The target is the nitrogen fixation protein NifX from Paenibacillus.

Target sequence: MKIAFTSDDGLTVNAHFGQSLQFAIYKMTRSGAVELLEIRRIPTDSGQDEHGKIAARIAAVEDCALVFLMQIGASAAARVTRKKIMPVKVPGGSSIEGQLRRLQEMLRGTPPLWLAKIFNEEEALEEGEKQNGRAGR

Starting nanobody, numbered sequentially along the chain: QLQLVESGGGLVQAGGSMRLSCAASGFTSSAQFGWHRQAPGKQRELVAWIVFWLASYDDSVKGRFTISRDNTKNTVYLQMNSLKVEDTAVYYCAARVYTGGSSSYYWGQGTQVTVSS

In silico complex, binder last:
């Protein structure tokens, strides 16, 4: 699964979703393996309304299953959830490493249903794409 | 300058232990490090990697190998225990660095590990 962190410093969750300058994108496997995939920077928002600012950020995380953030408005949360992306609110200054470690620990045991569902759905999509011969060709 | 230099390879008996070192100069805290290996006639495979202090392993080495990092020495380690003949390979230290939304790989020269029965 891909995990976005709303992080202007690449080390902590330190921004409101609608105001972030970038997202740190991680990949985690069912076995708990972790990789930093990329840093996705948000273009300058000068002159944008609230809807346009949120749309840019949703686009930046659209392939992620989770987005960790300090705060998110109700409208933005509804739009993110509609795209099957789970917003996860954590205290400002929470470490990215700490959040990744907690997810790993959940995967070592019996993962919560919501976490297991993400992996089950992603694996079903990957199997369907391989049967159709379209993914990874 | 970004540079990776491996050391610690050699000959070891099956069941033995060996520690590889990778001197990683010039890298920032955003870099991720890993150990890859390439056996004769096989493709290079990632066997262990570390993001922050979070270690991850390929199933073939899990429980036997330990990756670690010492930021005060700018060094990444691979502790290999309970070595098997099938662990015989050239081991490469690698770093992945993220700049401007893209990534680059940096490779060391490799160090030979030979496990005899």
């Amino acid at each position: 699964m891909k995990i976005a962190f709303t992080s202007d410093d690449g080390l902590t969750v330190n921004a409101h979703f609608g105001q972030s300058l970038q997202f740190a994108i991680y990949k985690m496997t069912r076995s708990g393996a972790v990789e930093l995939l990329e840093i996705r920077r948000i273009p300058t928002d000068s002159g944008q309304d609230e809807h346009g600012k949120i749309a840019a950020r949703i686009a930046a995380v659209e392939d992620c299953a989770l987005v960790f953030l300090m705060q998110i408005g109700a409208s933005a949360a509804a739009r993110v959830t509609r795209k099957k992306i789970m917003p996860v609110k954590v205290p400002g200054g929470s470490s990215i490493e700490g959040q990744l470690r907690r997810l790993q620990e959940m995967l070592r045991g019996t993962p919560p249903l919501w976490l297991a569902k993400i992996f089950n759905e992603e694996e079903a999509l990957e199997e369907g794409e391989k049967q159709n011969g379209r993914a990874g060709r | 300058q970004l540079q990776l230099v491996e050391s610690g390879g050699g000959l070891v008996q099956a069941g033995g232990s060996m520690r590889l070192s990778c001197a990683a100069s010039g890298f920032t805290s955003s870099a991720q490090f890993g150990w890859h290996r390439q056996a004769p006639g096989k493709q290079r495979e990632l066997v262990a990697w570390i993001v922050f202090w979070l270690a991850s392993y390929d199933d073939s080495v899990k429980g036997r190998f330990t990756i670690s990092r010492d930021n005060t020495k700018n060094t990444v380690y691979l502790q290999m225990n309970s070595l098997k003949v099938e662990d015989t390979a050239v081991y490469y230290c690698a770093a992945r660095v993220y700049t401007g939304g893209s990534s680059s790989y940096y490779w060391g020269q490799g160090t030979q590990v030979t496990v005899s029965s």

All structures and binding effects described here are computed predictions, not measurements.

## Mutant 1: W53S

What happens to binding in the W53S mutant? It likely goes up a great deal. In the binder's CDR2, Trp53 rests against the target's helical Glu97 and hydrogen-bonds to it through the binder backbone. Serine keeps the bond and gives up the packing, which suggests that the bulky ring costs more than it contributes beside this charged residue. W53S becomes the reference, the best design so far.

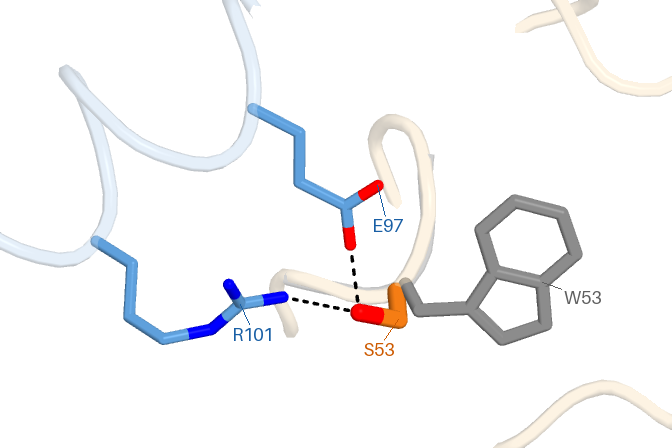
W53S beside target Glu97 and Arg101, with the old side chain gray, the new one orange and target residues blue. Only one of the repeated predictions is pictured each time, with dashes for its possible hydrogen bonds; a bond that most other predictions lack is treated as absent in the text.

## Mutant 2: F52T

Does F52T reduce how well the binder holds the target? Yes, the predicted hold is greatly reduced. Phe52 in CDR2 nestles among target Leu11, Tyr26, Ile96 and Glu97. Threonine reaches only Glu97, hydrogen-bonding to it while binder Ser53 loses its own bond there. A small polar group apparently cannot replace a ring in this largely hydrophobic patch.

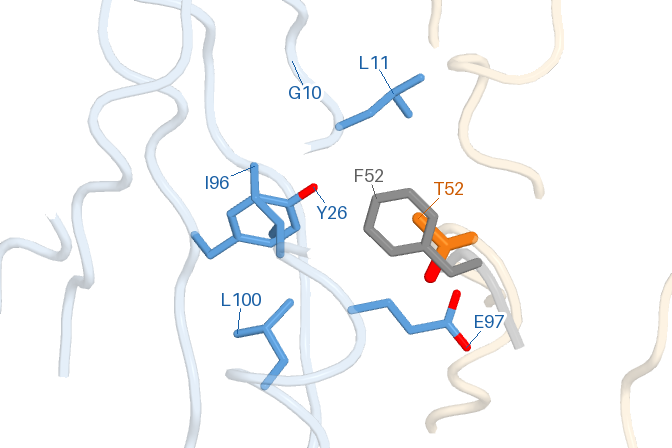
F52T with target Leu11, Tyr26, Ile96 and Glu97.

## Mutant 3: G101Q

If G101Q were the only difference from the reference, would binding remain the same? Yes, it is predicted to stay about the same. Gly101 in CDR3 only grazes target Ile39 and Arg41. Glutamine lies against Arg41, but the added contact brings no evident benefit, and glycine stays.

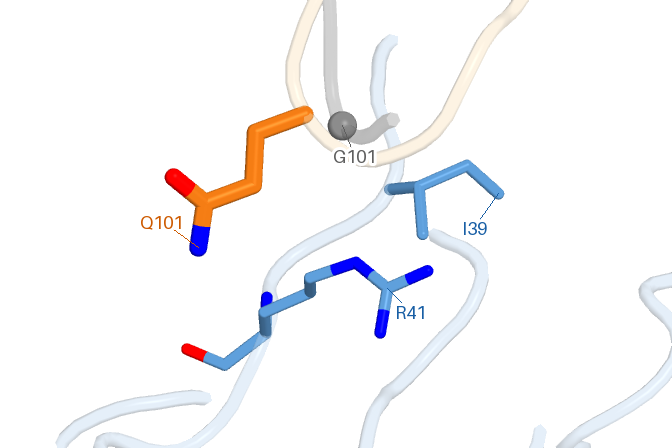
G101Q near target Ile39 and Arg41.

## Mutant 4: L54V

Would you expect L54V to loosen the binder's hold? Yes, the modelled hold loosens sharply. Leu54 in CDR2 lies along a target helix, touching Glu97, Leu100 and Arg101. Valine touches target Val34 and Arg101 but seems too short to reach the rest. Binder Phe52 picks up target Leu100 without making up the loss.

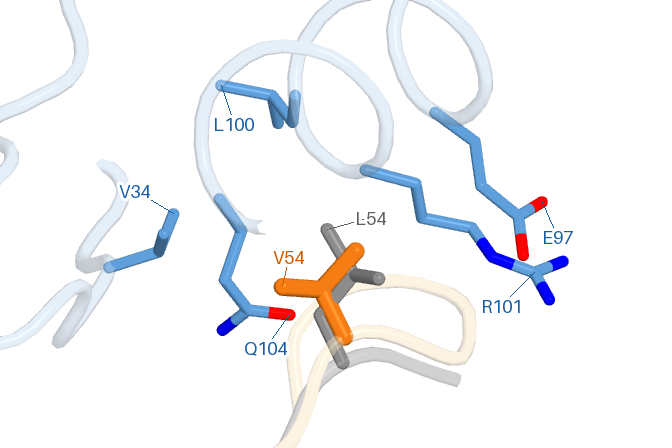
L54V with target Val34, Glu97, Leu100 and Arg101.

## Mutant 5: W49K

Would W49K strengthen the binder's grip? No, it weakens the predicted grip. Trp49 in CDR2 touches target Ala33 and hydrogen-bonds to the backbone of Val34, on a target strand. Lysine instead forms a salt bridge with target Glu35, and binder Ser56 also loses its bond to Val34. The charge pair is probably poor compensation for those backbone bonds.

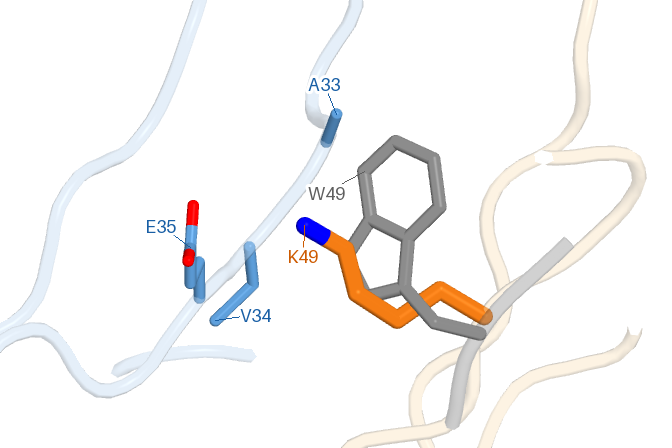
W49K beside target Ala33, Val34 and Glu35.

## Mutant 6: W49Y

What happens to binding with W49Y? It likely goes down. Tyrosine preserves the hydrogen bond to the target's Val34 backbone, and leans on Val34 and Glu35 in place of Ala33. The contacts do not clearly explain the decline, though tryptophan may offer the bond at a better angle. Trp49 stays.

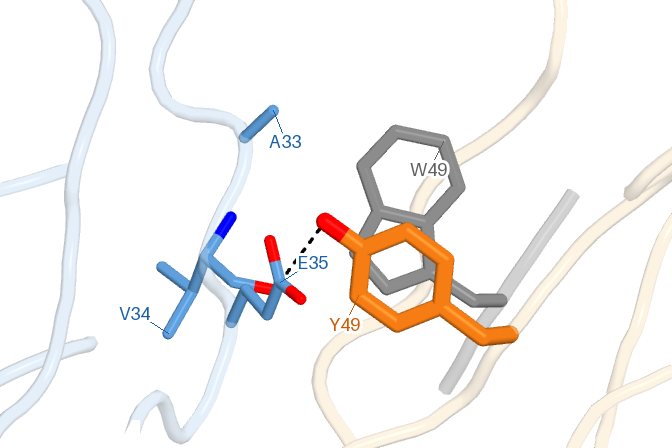
W49Y beside target Ala33, Val34 and Glu35.

## Mutant 7: Y98K

Does Y98K reduce the binder's hold? No, the computed hold is essentially unaffected. Tyr98 in CDR3 covers the target strand from Leu36 to Ile39 and hydrogen-bonds to the backbones of Leu36 and Leu37. Lysine still touches both leucines and keeps the Leu37 bond, while binder Phe52 gains contact with target Leu100. Lysine's long hydrocarbon stem may partly stand in for the ring. The reference keeps tyrosine.

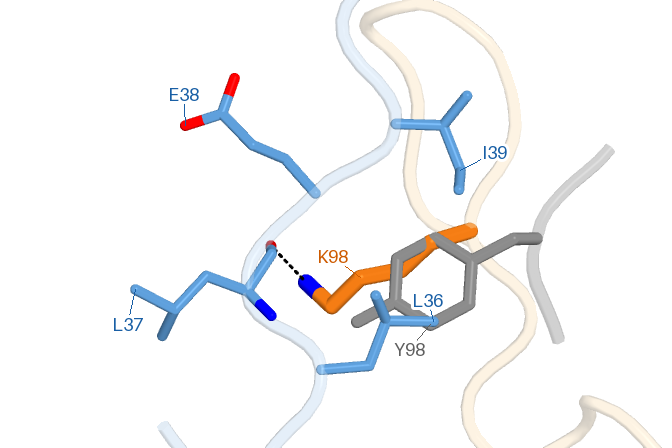
Y98K along target Leu36, Leu37, Glu38 and Ile39.

## Mutant 8: F52R

With F52R as the only change, would binding remain the same? No, it is predicted to fall steeply. Arginine cannot be placed reliably, so its contacts are unknown. A plausible reading is that the site phenylalanine fills, among target Leu11, Tyr26 and Ile96, disfavors a charged group even with Glu97 nearby.

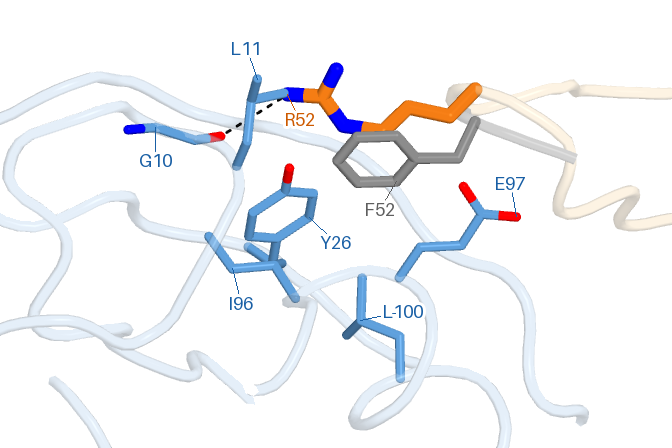
F52R with target Leu11, Tyr26, Ile96 and Glu97.

## Mutant 9: V51L

Would you expect V51L to loosen the hold? Yes, the predicted hold loosens. In the reference, Val51 of CDR2 touches target Val34, and leucine extends to Tyr26 and Glu35 as well. Wider contact does not account for a worse result, but the larger side chain may crowd a space that suits valine.

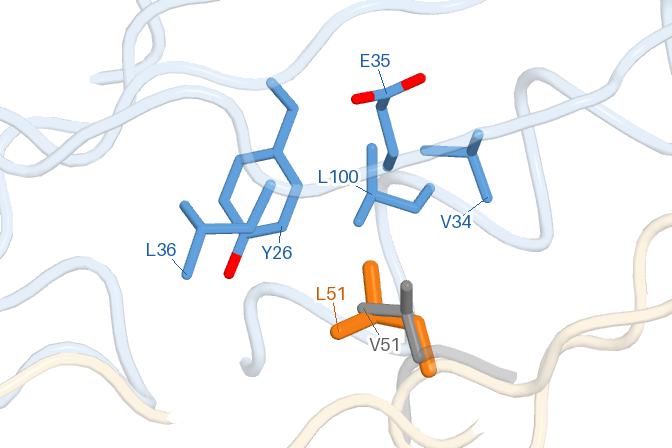
V51L with target Tyr26, Val34 and Glu35.

## Mutant 10: S56F

Would S56F strengthen the grip? No, the modelled grip is far weaker. Ser56 in CDR2 sits against target Ala33 and hydrogen-bonds to the Val34 backbone. Phenylalanine spreads over target Gly32, Ala33 and Val34 but has no hydroxyl, and binder Trp49 loses its bond to Val34 too. As with W49K, giving up these bonds appears costly.

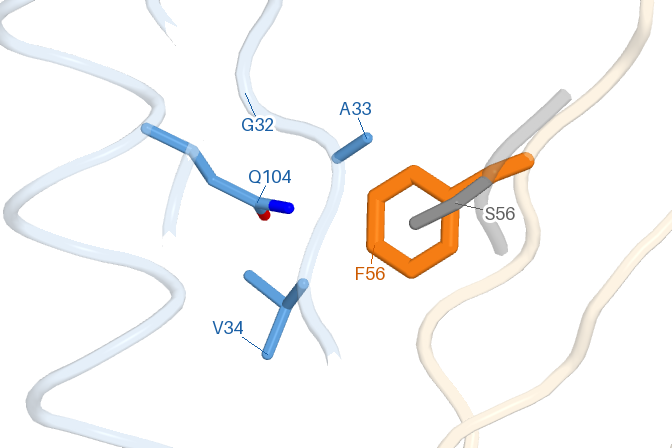
S56F beside target Gly32, Ala33 and Val34.

## Mutant 11: G100A

What happens to binding in the G100A mutant? It likely goes up. Gly100 in CDR3 hardly reaches target Arg41, whereas alanine's methyl group rests on it. Binder Gly101 gains a backbone-to-backbone hydrogen bond with target Ile39, although binder Tyr98 loses its bond to target Leu37. Alanine may steady the loop against the strand. G100A joins W53S in the reference.

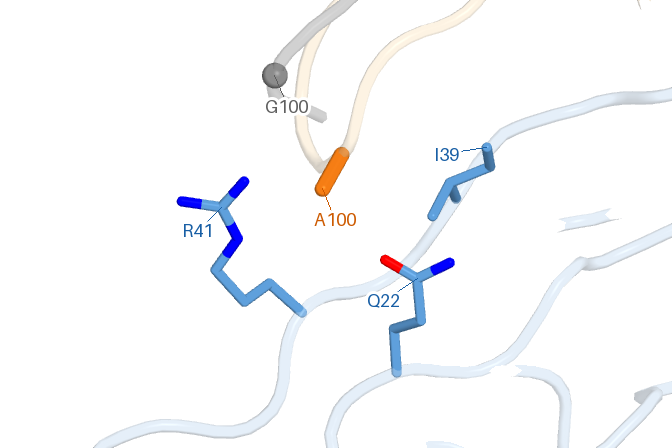
G100A near target Gln22, Ile39 and Arg41.

## Mutant 12: A55D

Does A55D reduce the hold on the target? No, the predicted hold hardly changes. Alanine and aspartate at this CDR2 position both merely brush target Gln104, so the new charge seems to have little to act on. The substitution is not carried forward.

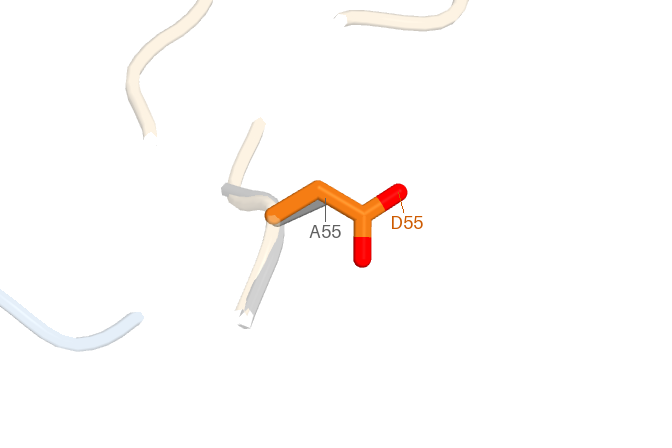
A55D, with no target residue close enough to be drawn.

## Mutant 13: S29D

If S29D were the only difference, would binding remain the same? Yes, it is expected to stay roughly level. Ser29 in CDR1 skims target Leu11, and aspartate makes no lasting contact. A salt bridge appears between binder Arg96 and target Glu35 without a net gain, so serine stays.

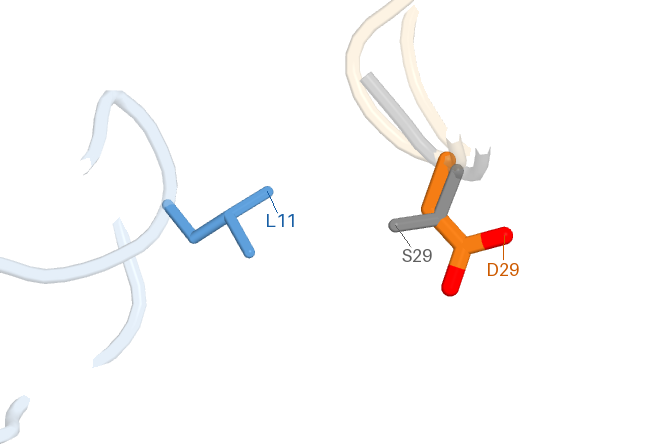
S29D near target Leu11.

## Mutant 14: L54V

Would you expect L54V to loosen the hold now that the reference carries G100A? Yes, the predicted loss is again large. Leucine here touches target Val34, Glu97, Leu100 and Arg101, while valine keeps only Val34 and Arg101. This supports the idea that the position needs enough length to cover the helix.

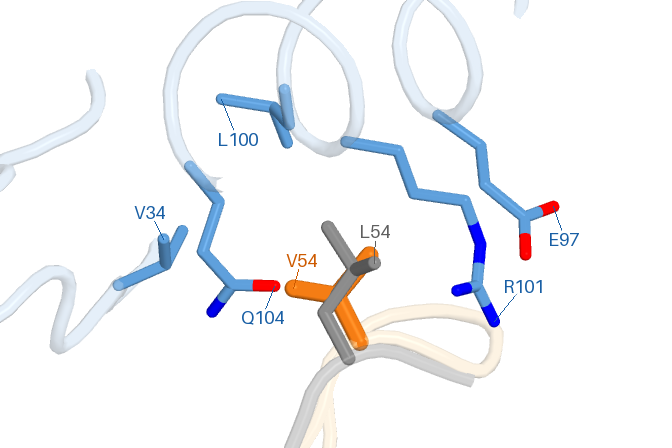
L54V with target Val34, Glu97, Leu100 and Arg101.

## Mutant 15: Y98F

Would Y98F strengthen the grip? Yes, it strengthens predicted binding. Removing the hydroxyl sacrifices the hydrogen bond to the target's Leu36 backbone, but the ring still covers Leu36, Leu37 and Glu38. Binder Arg96 also gains a salt bridge with target Glu35, though the same bridge brings no net gain with S29D. Perhaps the hydroxyl's bond does not repay the cost of stripping away its water. Y98F enters the reference.

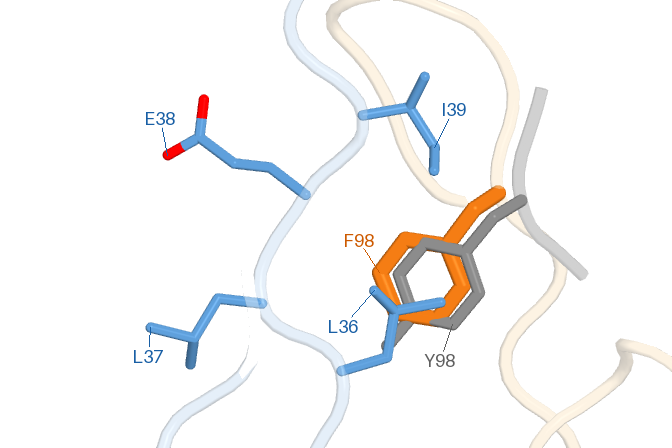
Y98F along target Leu36, Leu37, Glu38 and Ile39.

## Mutant 16: Q32K

What happens to binding with Q32K? It likely drops a long way. Gln32 in CDR1 lies against target Glu35 and Leu36 and hydrogen-bonds to the Leu36 backbone. Lysine trades this for a salt bridge with Glu35, and binder Val51 and Leu54 both lose touch with target Val34. The amide may help seat the binder on the strand in a way that a charge cannot.

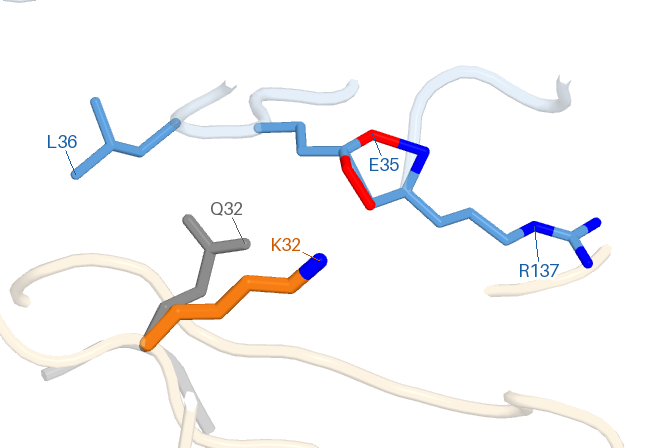
Q32K with target Glu35, Leu36 and Arg137.

## Mutant 17: F98I

Does F98I reduce the binder's hold? No, the computed hold is about the same. Isoleucine meets target Leu36, Leu37 and Glu38 just as phenylalanine does, suggesting that nonpolar bulk matters more here than an aromatic ring. The reference keeps Phe98.

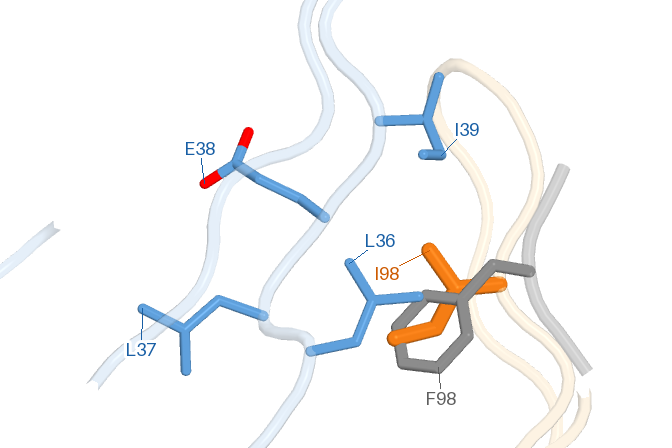
F98I along target Leu36, Leu37, Glu38 and Ile39.

## Mutant 18: W49K

If W49K were the only difference from the present reference, would binding remain the same? No, it is predicted to decrease. Lysine again pairs with target Glu35, while the bonds from binder positions 49 and 56 to the target's Val34 backbone disappear. Binder Leu54 also slips off target Glu97. The exchange looks unfavorable in this background too, and Trp49 stays.

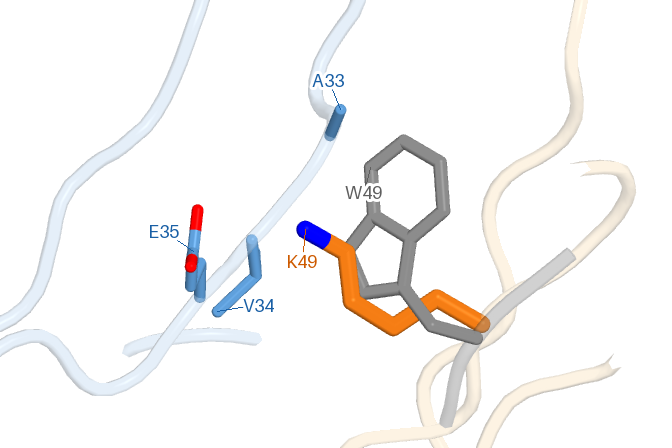
W49K beside target Ala33, Val34 and Glu35.

## What NifX wants from a binder

The best design of the series is W53S+G100A+Y98F, predicted to bind far better than the start, with a confidently modelled interface.

Its sequence: QLQLVESGGGLVQAGGSMRLSCAASGFTSSAQFGWHRQAPGKQRELVAWIVFSLASYDDSVKGRFTISRDNTKNTVYLQMNSLKVEDTAVYYCAARVFTAGSSSYYWGQGTQVTVSS

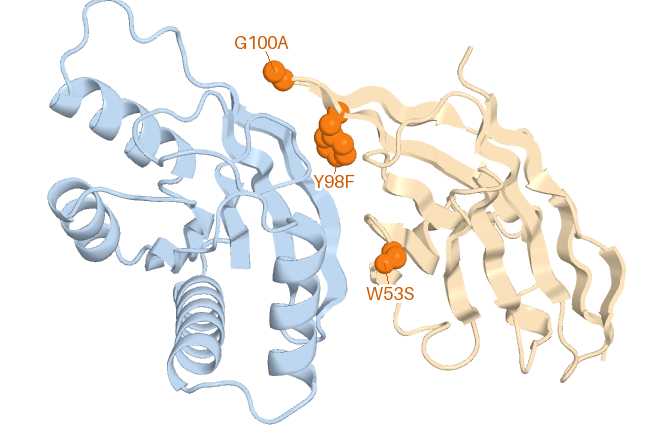
The whole final complex, with the target pale blue, the binder pale orange and the side chains that differ from the start as orange spheres.

The predictions favor a binder that hydrogen-bonds to the backbone of the target strand, with binder Trp49 and Ser56 engaging target Val34 and binder Gln32 engaging target Leu36. Alongside these, they favor closely fitted hydrophobic side chains in CDR2: Phe52 among target Leu11, Tyr26 and Ile96, Leu54 reaching along the helix, and a compact Val51. At binder position 53, a small polar serine does far better than tryptophan, and in the final model it hydrogen-bonds to target Glu97 and Arg101.

In CDR3, the models prefer nonpolar phenylalanine or isoleucine at position 98, and alanine at 100 against target Arg41. The substitutions tried at binder positions 29, 55 and 101 make little difference. The predictions argue against polar or charged replacements for Phe52, shortening Leu54, adding bulk at 51 or 56, putting tyrosine at 49, and trading the backbone bonds made by 32 or 49 for a lysine salt bridge to target Glu35.